Interviewer: A tyrosine sits on a helix of our target, a bacterial cytidine deaminase, among several charged side chains. The target sequence is MVTDLELKYLIEKAKLARENAFVPRSSHKVGACILTEDGEYFEGCNVESIISGLGTCAERAAIDHAVIHGKYNFKALVSFDAKINFPCGACLQYLLEFYQVSEKEITIISADMEGNIKTNSLFELQPHGYLTENNLDSLKSYKDKM

The starting design, a 92-residue minibinder, is DDEIVDRVFDDVIDFFDDYLRRRGFDDYEIDLEVDRSEQPNDSIYMYEVDVTVIDNDDGEVIVEATVYARVHVDDDGDLDIDGPVEIYRVRR

This is the structural model for those sequences.
């Protein structure tokens, strides 16, 4: 469960990361920050490319940032935008695989420039997501890693 | 504990000293107060620190801010302190 200070820390990290977004096409900046089960924070921001297949969303960047540091067990993810907005379906599906690693539900938090905050469980936002049976043992082998 | 809070305060003061000197202030007082504290696990401490900076020349507030400090205490007892700073008032 995310504490009040964890929530504020997540939001401020996401807000700061948002300022570095690379958005020459849309000017639409998004920041994100993911909290691991062991209390570490990894931020991300959206990165656009004129070649549409090369861009990444803030949420994906935050998750990949954590993975590059060997973290696979996630507690919560904050998305920070000008107005309340939720992670896209691709990012939510990506988080579902990490749910299969940790076997703990991930809290999804949306925050905006006006101070509004909305909290959902991953399953509330992606109730029909794909859960694999084929590689489950391999996925779960990452549960004991940091 | 009190030692951890003292280290947080030292770091916050260092941050605001640098911030204020770059903005041309040289005679000010930094007032710090812990508003909330939490310990999410055995190794992590978190603090909400209220910051008020007063210009000693005229007694007026220069800065009001909040620091959300996160302290990781490793197995050797060494402290790793970081945290975002939210500045919500700055006098020119």
């Amino acid at each position: 469960m995310v504490t009040d200070l964890e929530l504020k820390y997540l939001i401020e990290k996401a807000k700061l990361a948002r300022e570095n977004a690379f958005v020459p096409r849309s000017s639409h900046k998004v920041g994100a920050c993911i909290l691991t089960e062991d209390g570490e924070y990894f931020e991300g921001c959206n990165v656009e490319s004129i070649i549409s297949g090369l861009g990444t969303c803030a949420e994906r960047a935050a998750i990949d940032h954590a993975v590059i540091h060997g973290k696979y067990n996630f507690k919560a993810l904050v998305s920070f935008d000008a107005k309340i907005n939720f992670p896209c379906g691709a990012c939510l599906q990506y988080l579902l695989e990490f749910y299969q690693v940790s076997e703990k539900e991930i809290t999804i938090i949306s925050a905006d420039m006006e101070g509004n905050i909305k909290t959902n469980s991953l399953f509330e936002l992606q109730p029909h997501g794909y859960l694999t049976e084929n590689n489950l043992d391999s996925l779960k082998s990452y549960k004991d890693k940091m | 504990d009190d030692e951890i809070v003292d280290r947080v305060f030292d770091d916050v003061i260092d941050f605001f000293d640098d911030y204020l000197r770059r903005r041309g202030f040289d005679d000010y007082e930094i007032d710090l107060e812990v508003d909330r504290s939490e310990q999410p696990n055995d190794s992590i401490y978190m603090y909400e620190v209220d910051v008020t900076v007063i210009d000693n020349d005229d007694g007026e507030v220069i800065v009001e801010a909040t620091v959300y400090a996160r302290v990781h205490v490793d197995d050797d007892g060494d402290l790793d302190i970081d945290g975002p700073v939210e500045i919500y008032r700055v006098r020119r």

How does it meet that tyrosine?

Designer: The binder lays its sheet across the helix, surrounding the target's Y9 with its own M46, R70, D82 and P84. All the structures and binding effects we discuss are computed predictions, not measurements.

Interviewer: Each mutant is compared with the template, the best design so far. What about R36Q+E38R+I44V+M46V?

Designer: It ranks far lower, with no reliable pose. In the template, R36 on the first strand forms a salt bridge with target D4, E38 hydrogen-bonds to target T3, and M46 on the second strand covers target L5, E6 and Y9. With so much changed, no single substitution can be blamed.

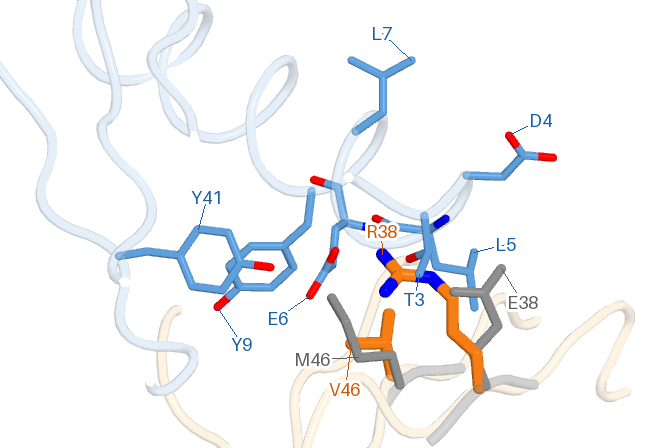
E38R and M46V overlaid on the template's pose near target T3, L5 and Y9, with old side chains gray, new ones orange and target residues blue. Dashes in these pictures mark polar contacts in a single prediction; the text follows the consensus of the predictions, so the two can differ.

Interviewer: And E38R alone?

Designer: It is predicted to be very harmful. The glutamate hydrogen-bonds to the target's T3 and L5 backbone, at the start of the helix. Arginine cannot accept hydrogen bonds from exposed backbone amides, which may be why the pose becomes uncertain.

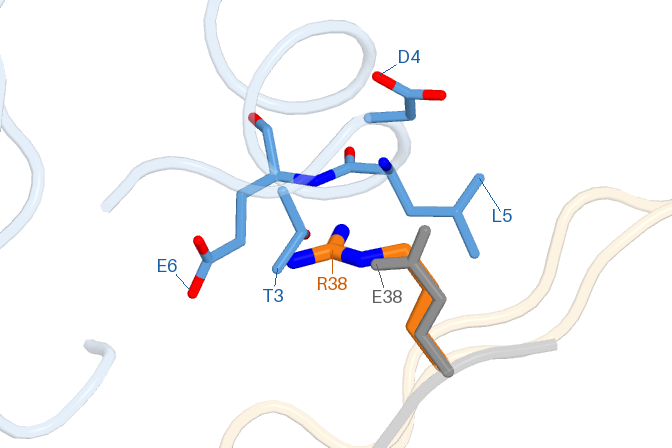
E38R overlaid on the template's pose beside target T3, D4, L5 and E6.

Interviewer: What does S37D+M46E+R70V do?

Designer: Predicted binding is much weaker, without a dependable pose. S37 only grazes target L5, but M46E puts a charge against that leucine and near target E6. R70V shortens a third-strand side chain that reaches target Y9, Y41 and the G39 backbone. Either could be costly.

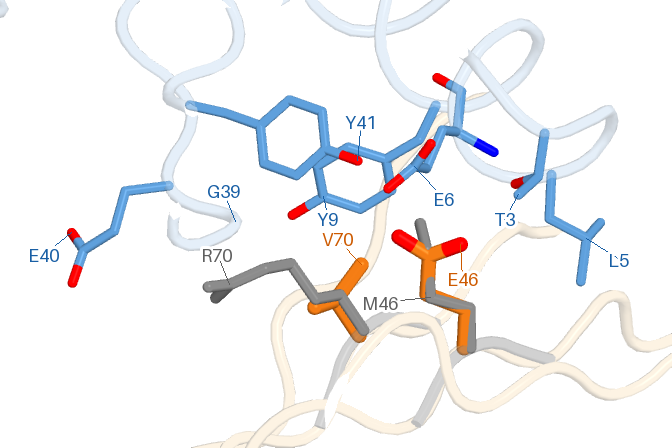
M46E and R70V overlaid on the template's pose near target L5, E6, Y9 and Y41.

Interviewer: How does P84V fare?

Designer: It ranks far higher and becomes the template. On the fourth strand, valine keeps proline's contacts with target Y9, E12 and K13 and adds L16. Its branched, nonpolar side chain probably fits this helix face better, and valine also suits a strand.

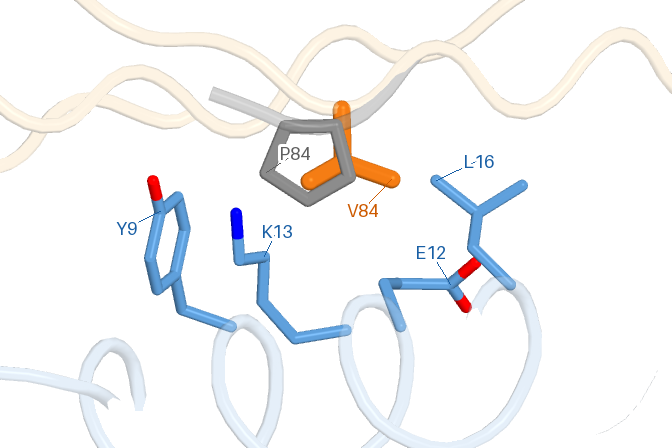
P84V with target Y9, E12, K13 and L16.

Interviewer: What about D42P?

Designer: It is predicted to be harmless, but no improvement, so the template stays. Neither residue at this loop position keeps contact with the target.

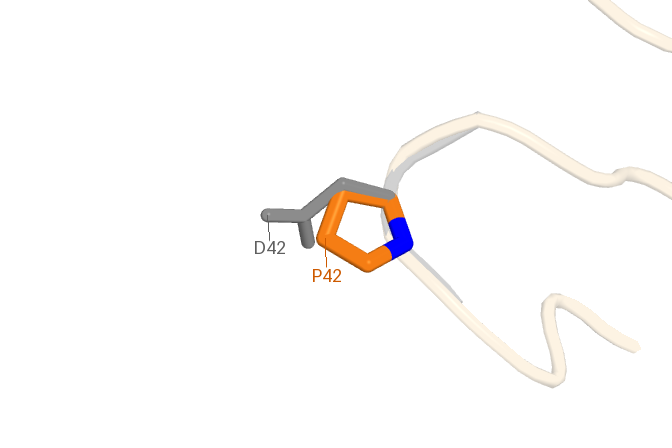
D42P, with no target residue near enough to draw.

Interviewer: And R70N?

Designer: The modelled interaction gets much weaker, and the pose is unreliable. Arginine lies against target Y9 and Y41 while hydrogen-bonding to the target's G39 backbone. Asparagine is presumably too short to do both jobs.

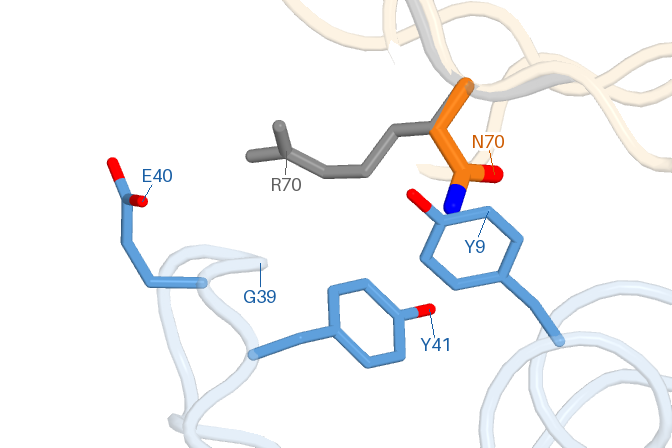
R70N overlaid on the template's pose near target Y9, G39 and Y41.

Interviewer: What happens with E48D+D82P+V84T+E86S?

Designer: That is predicted to destabilize the complex severely, leaving no clear pose. Proline cannot replace D82's hydrogen bond to target Y9 or its salt bridge with target K13, and threonine makes position 84 more polar. Those are plausible causes, though the substitutions aren't separated.

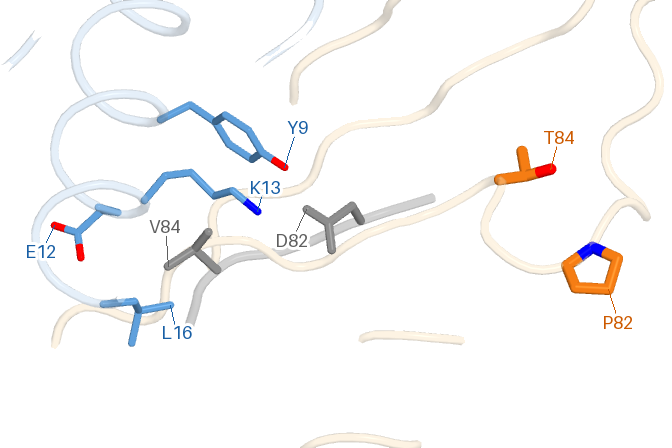
V84T and D82P overlaid on the template's pose near target Y9, K13 and L16.

Interviewer: How about R36G+V84R+E86Q?

Designer: It ranks far lower, and its placement is uncertain. Glycine cannot form R36's salt bridge with target D4, and a long, charged arginine replaces the valine near target K13 and L16. E86Q removes a negative charge beside target E12, but any benefit is hidden.

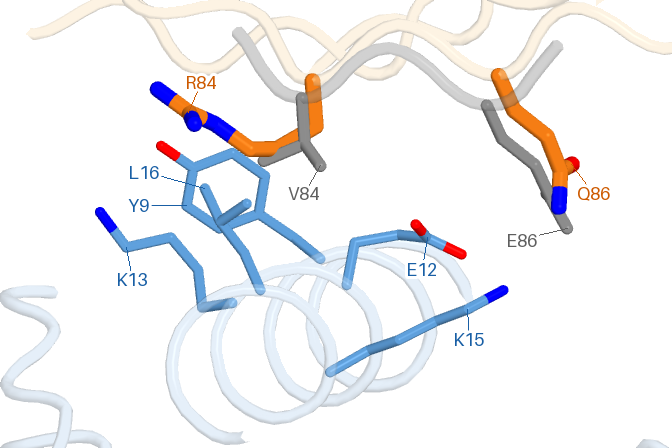
V84R and E86Q with target Y9, E12, K13 and L16.

Interviewer: What does R70A do?

Designer: Predicted binding is weaker. Alanine still touches target Y9 but loses Y41 and the hydrogen bond to G39, again suggesting that arginine's reach matters. The contacts don't explain why alanine costs less than asparagine.

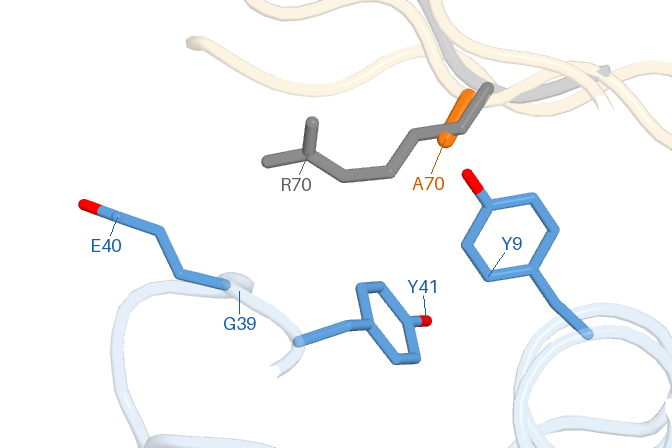
R70A with target Y9, G39 and Y41.

Interviewer: And P40Y?

Designer: It is predicted to be very harmful, with no trustworthy pose. This loop proline rests against target E6. Tyrosine may be too bulky there, or the loop may need proline's rigidity.

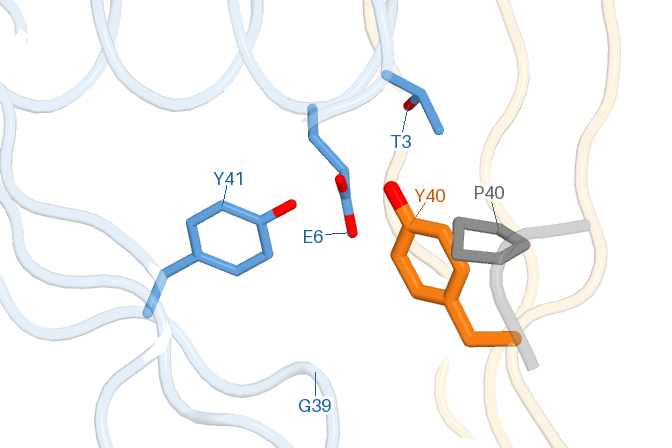
P40Y with target T3, E6, G39 and Y41.

Interviewer: What about D27N+D35V+N41R?

Designer: The modelled interaction gets stronger, and this becomes the template. Binder N41 hydrogen-bonded to the target's D38 backbone. R41 instead forms a salt bridge with target E6, hydrogen-bonds to the backbone of target T36 and E37, and lies along D38 and G39, despite target K75 nearby. Binder I44 also settles against target G39. Arginine suits this acidic patch, and positions 27 and 35 make no lasting contact, but N41R isn't tested alone.

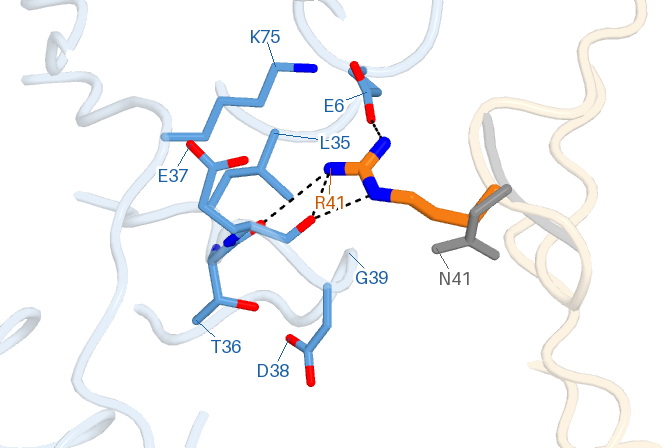
N41R with target E6, T36, E37, D38, G39 and K75.

Interviewer: How does Y88R fare?

Designer: It ranks about level, so it isn't kept. This fourth-strand position has no persistent target contact with either side chain.

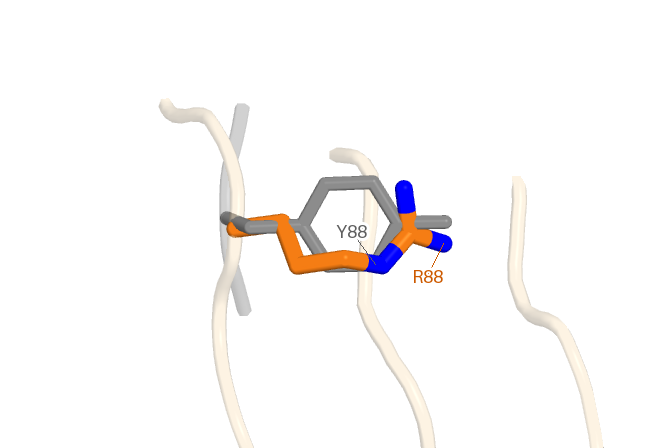
Y88R, with no target residue within drawing range.

Interviewer: And S37E?

Designer: Predicted binding is essentially unchanged, and the template stays. Glutamate only brushes target L5, as serine does. Binder Y68 picks up a contact with that leucine, to no evident benefit.

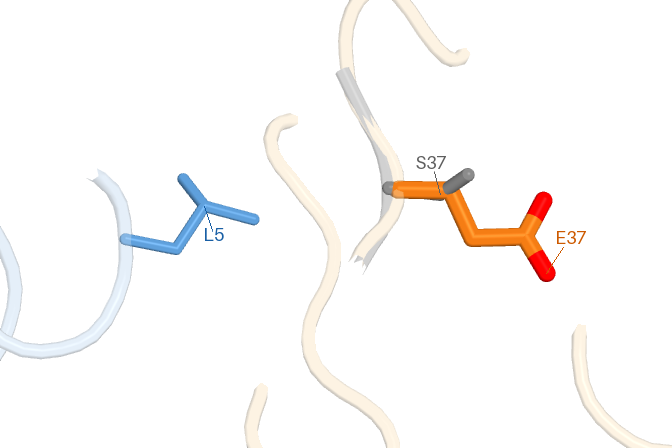
S37E beside target L5.

Interviewer: What does M46L do?

Designer: It is predicted to destabilize the complex greatly. Leucine keeps target L5 and E6 but no longer reaches Y9. Binder V84 also loses that tyrosine, and R41 loses its salt bridge with target E6. Methionine's longer, flexible chain seems to seat the sheet in a way branched leucine cannot.

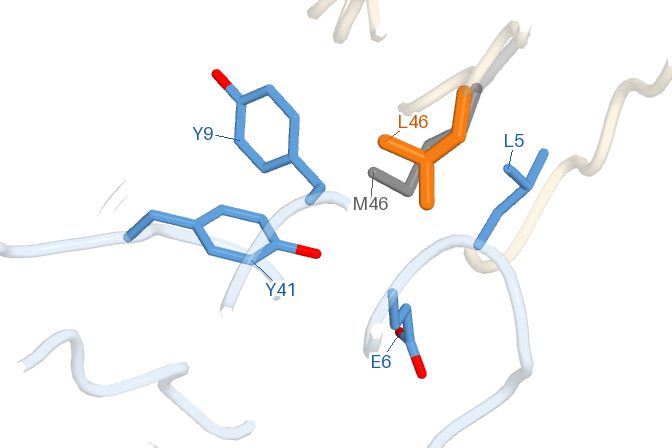
M46L with target L5, E6, Y9 and Y41.

Interviewer: What about V63A+E86G+Y88R?

Designer: It ranks far lower, with the pose in doubt. Only E86 had steady contacts, a salt bridge with target K15 offset by the like charge of target E12. Alanine and glycine might loosen the binder's own sheet, but the contacts don't settle the cause.

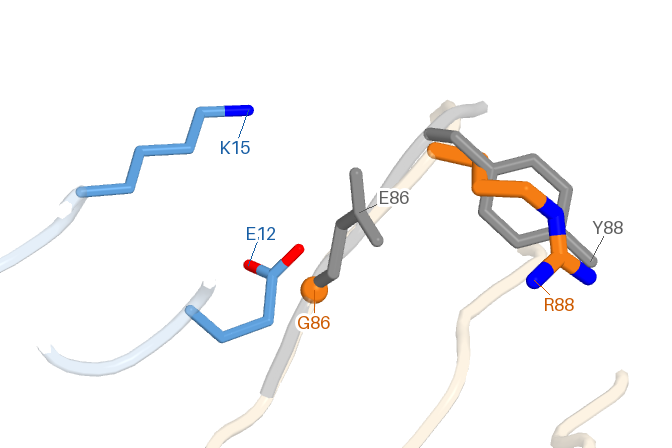
E86G and Y88R overlaid on the template's pose near target E12 and K15.

Interviewer: And D31Y+S43D+E86G?

Designer: Together they are predicted to be harmless, though not helpful, and aren't kept. Positions 31 and 43 stay clear of the target, while glycine drops both the attraction and the repulsion at 86. Binder R41 trades its salt bridge for a hydrogen bond to the target's D38 backbone. So E86G can be tolerated, and probably doesn't explain the previous loss by itself.

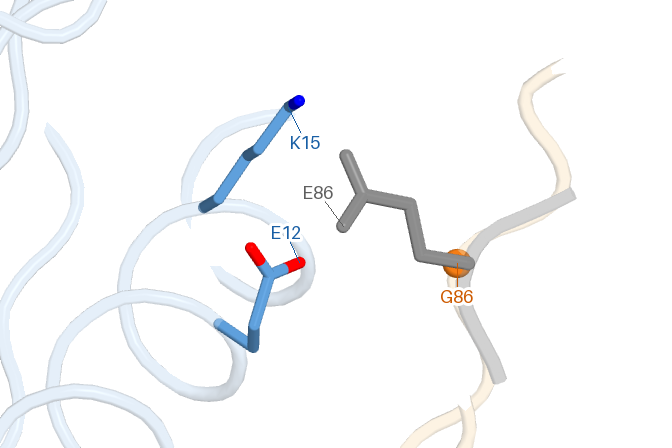
E86G with target E12 and K15.

Interviewer: How does E38H+R41T+Y68K+R70F fare?

Designer: Predicted binding is far weaker, and no convincing pose emerges. It replaces the glutamate at the start of the target helix, both arginines that bond to the target's loop, and the third-strand tyrosine lying against target K8 and E12. Their individual costs can't be told apart.

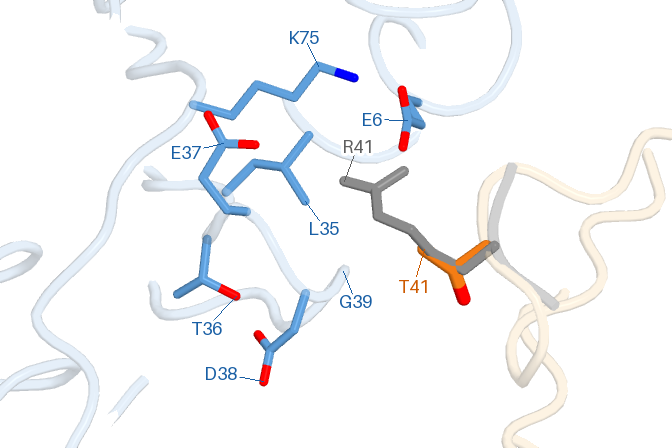
R41T overlaid on the template's pose near target E6, T36, E37 and D38.

Interviewer: What about R36A+S37E+Y47F+Y88R?

Designer: It is predicted to be helpful and becomes the template. Alanine keeps the contact with target L5, giving up the salt bridge with D4 but also the like-charge encounter with K8. Binder E37 and F47 merely skim target L5, and binder E86 now rests against target E12. S37E and Y88R were each neutral alone, which points toward R36A or Y47F without isolating either.

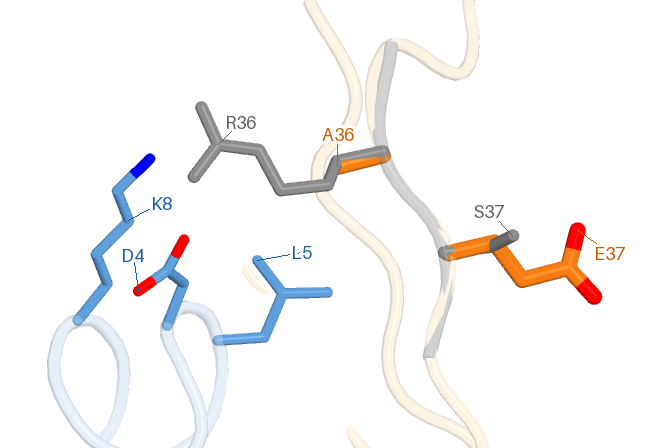
R36A and S37E with target D4, L5 and K8.

Interviewer: And M46L+H72V+E86G?

Designer: The modelled interaction gets weaker. Leucine loses target Y9 and Y41, binder P40 and R41 lose their hold on target E6, and glycine leaves target E12. Position 72 has no regular contact. This resembles M46L alone, making it the likely cause.

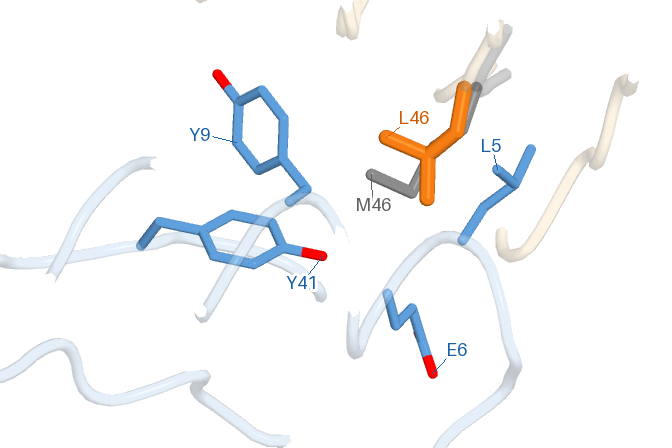
M46L among target L5, E6, Y9 and Y41.

Interviewer: Which design comes out best?

Designer: The one carrying D27N+D35V+R36A+S37E+N41R+Y47F+P84V+Y88R, which ranks far above the start and has a confidently predicted interface. Its sequence is DDEIVDRVFDDVIDFFDDYLRRRGFDNYEIDLEVVAEEQPRDSIYMFEVDVTVIDNDDGEVIVEATVYARVHVDDDGDLDIDGVVEIRRVRR

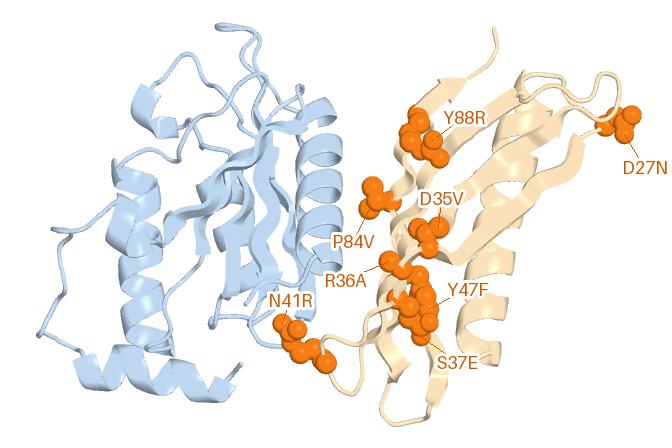
The final complex, with the target pale blue, the binder pale orange and side chains that differ from the start as orange spheres.

Interviewer: So what does this target want from a binder?

Designer: The predictions favor close packing around the target's Y9: a long, flexible methionine at binder position 46, a compact, nonpolar valine at 84, and an arginine at 70 reaching on to target Y41 and G39. They favor glutamate at 38 for the start of the helix, proline at 40 and, less certainly, arginine at 41 for target E6 and the acidic loop.

In the best model, binder D82 bonds with target Y9 and K13, binder E48 pairs with target K8, and binder Y68 covers target K8 and E12, though none is tested alone. Positions 37, 42 and 88 look tolerant, and 36 needs no salt bridge. The changes to avoid, by these predictions, are a positive charge at 38, a bulky ring at 40, leucine at 46 and a short side chain at 70.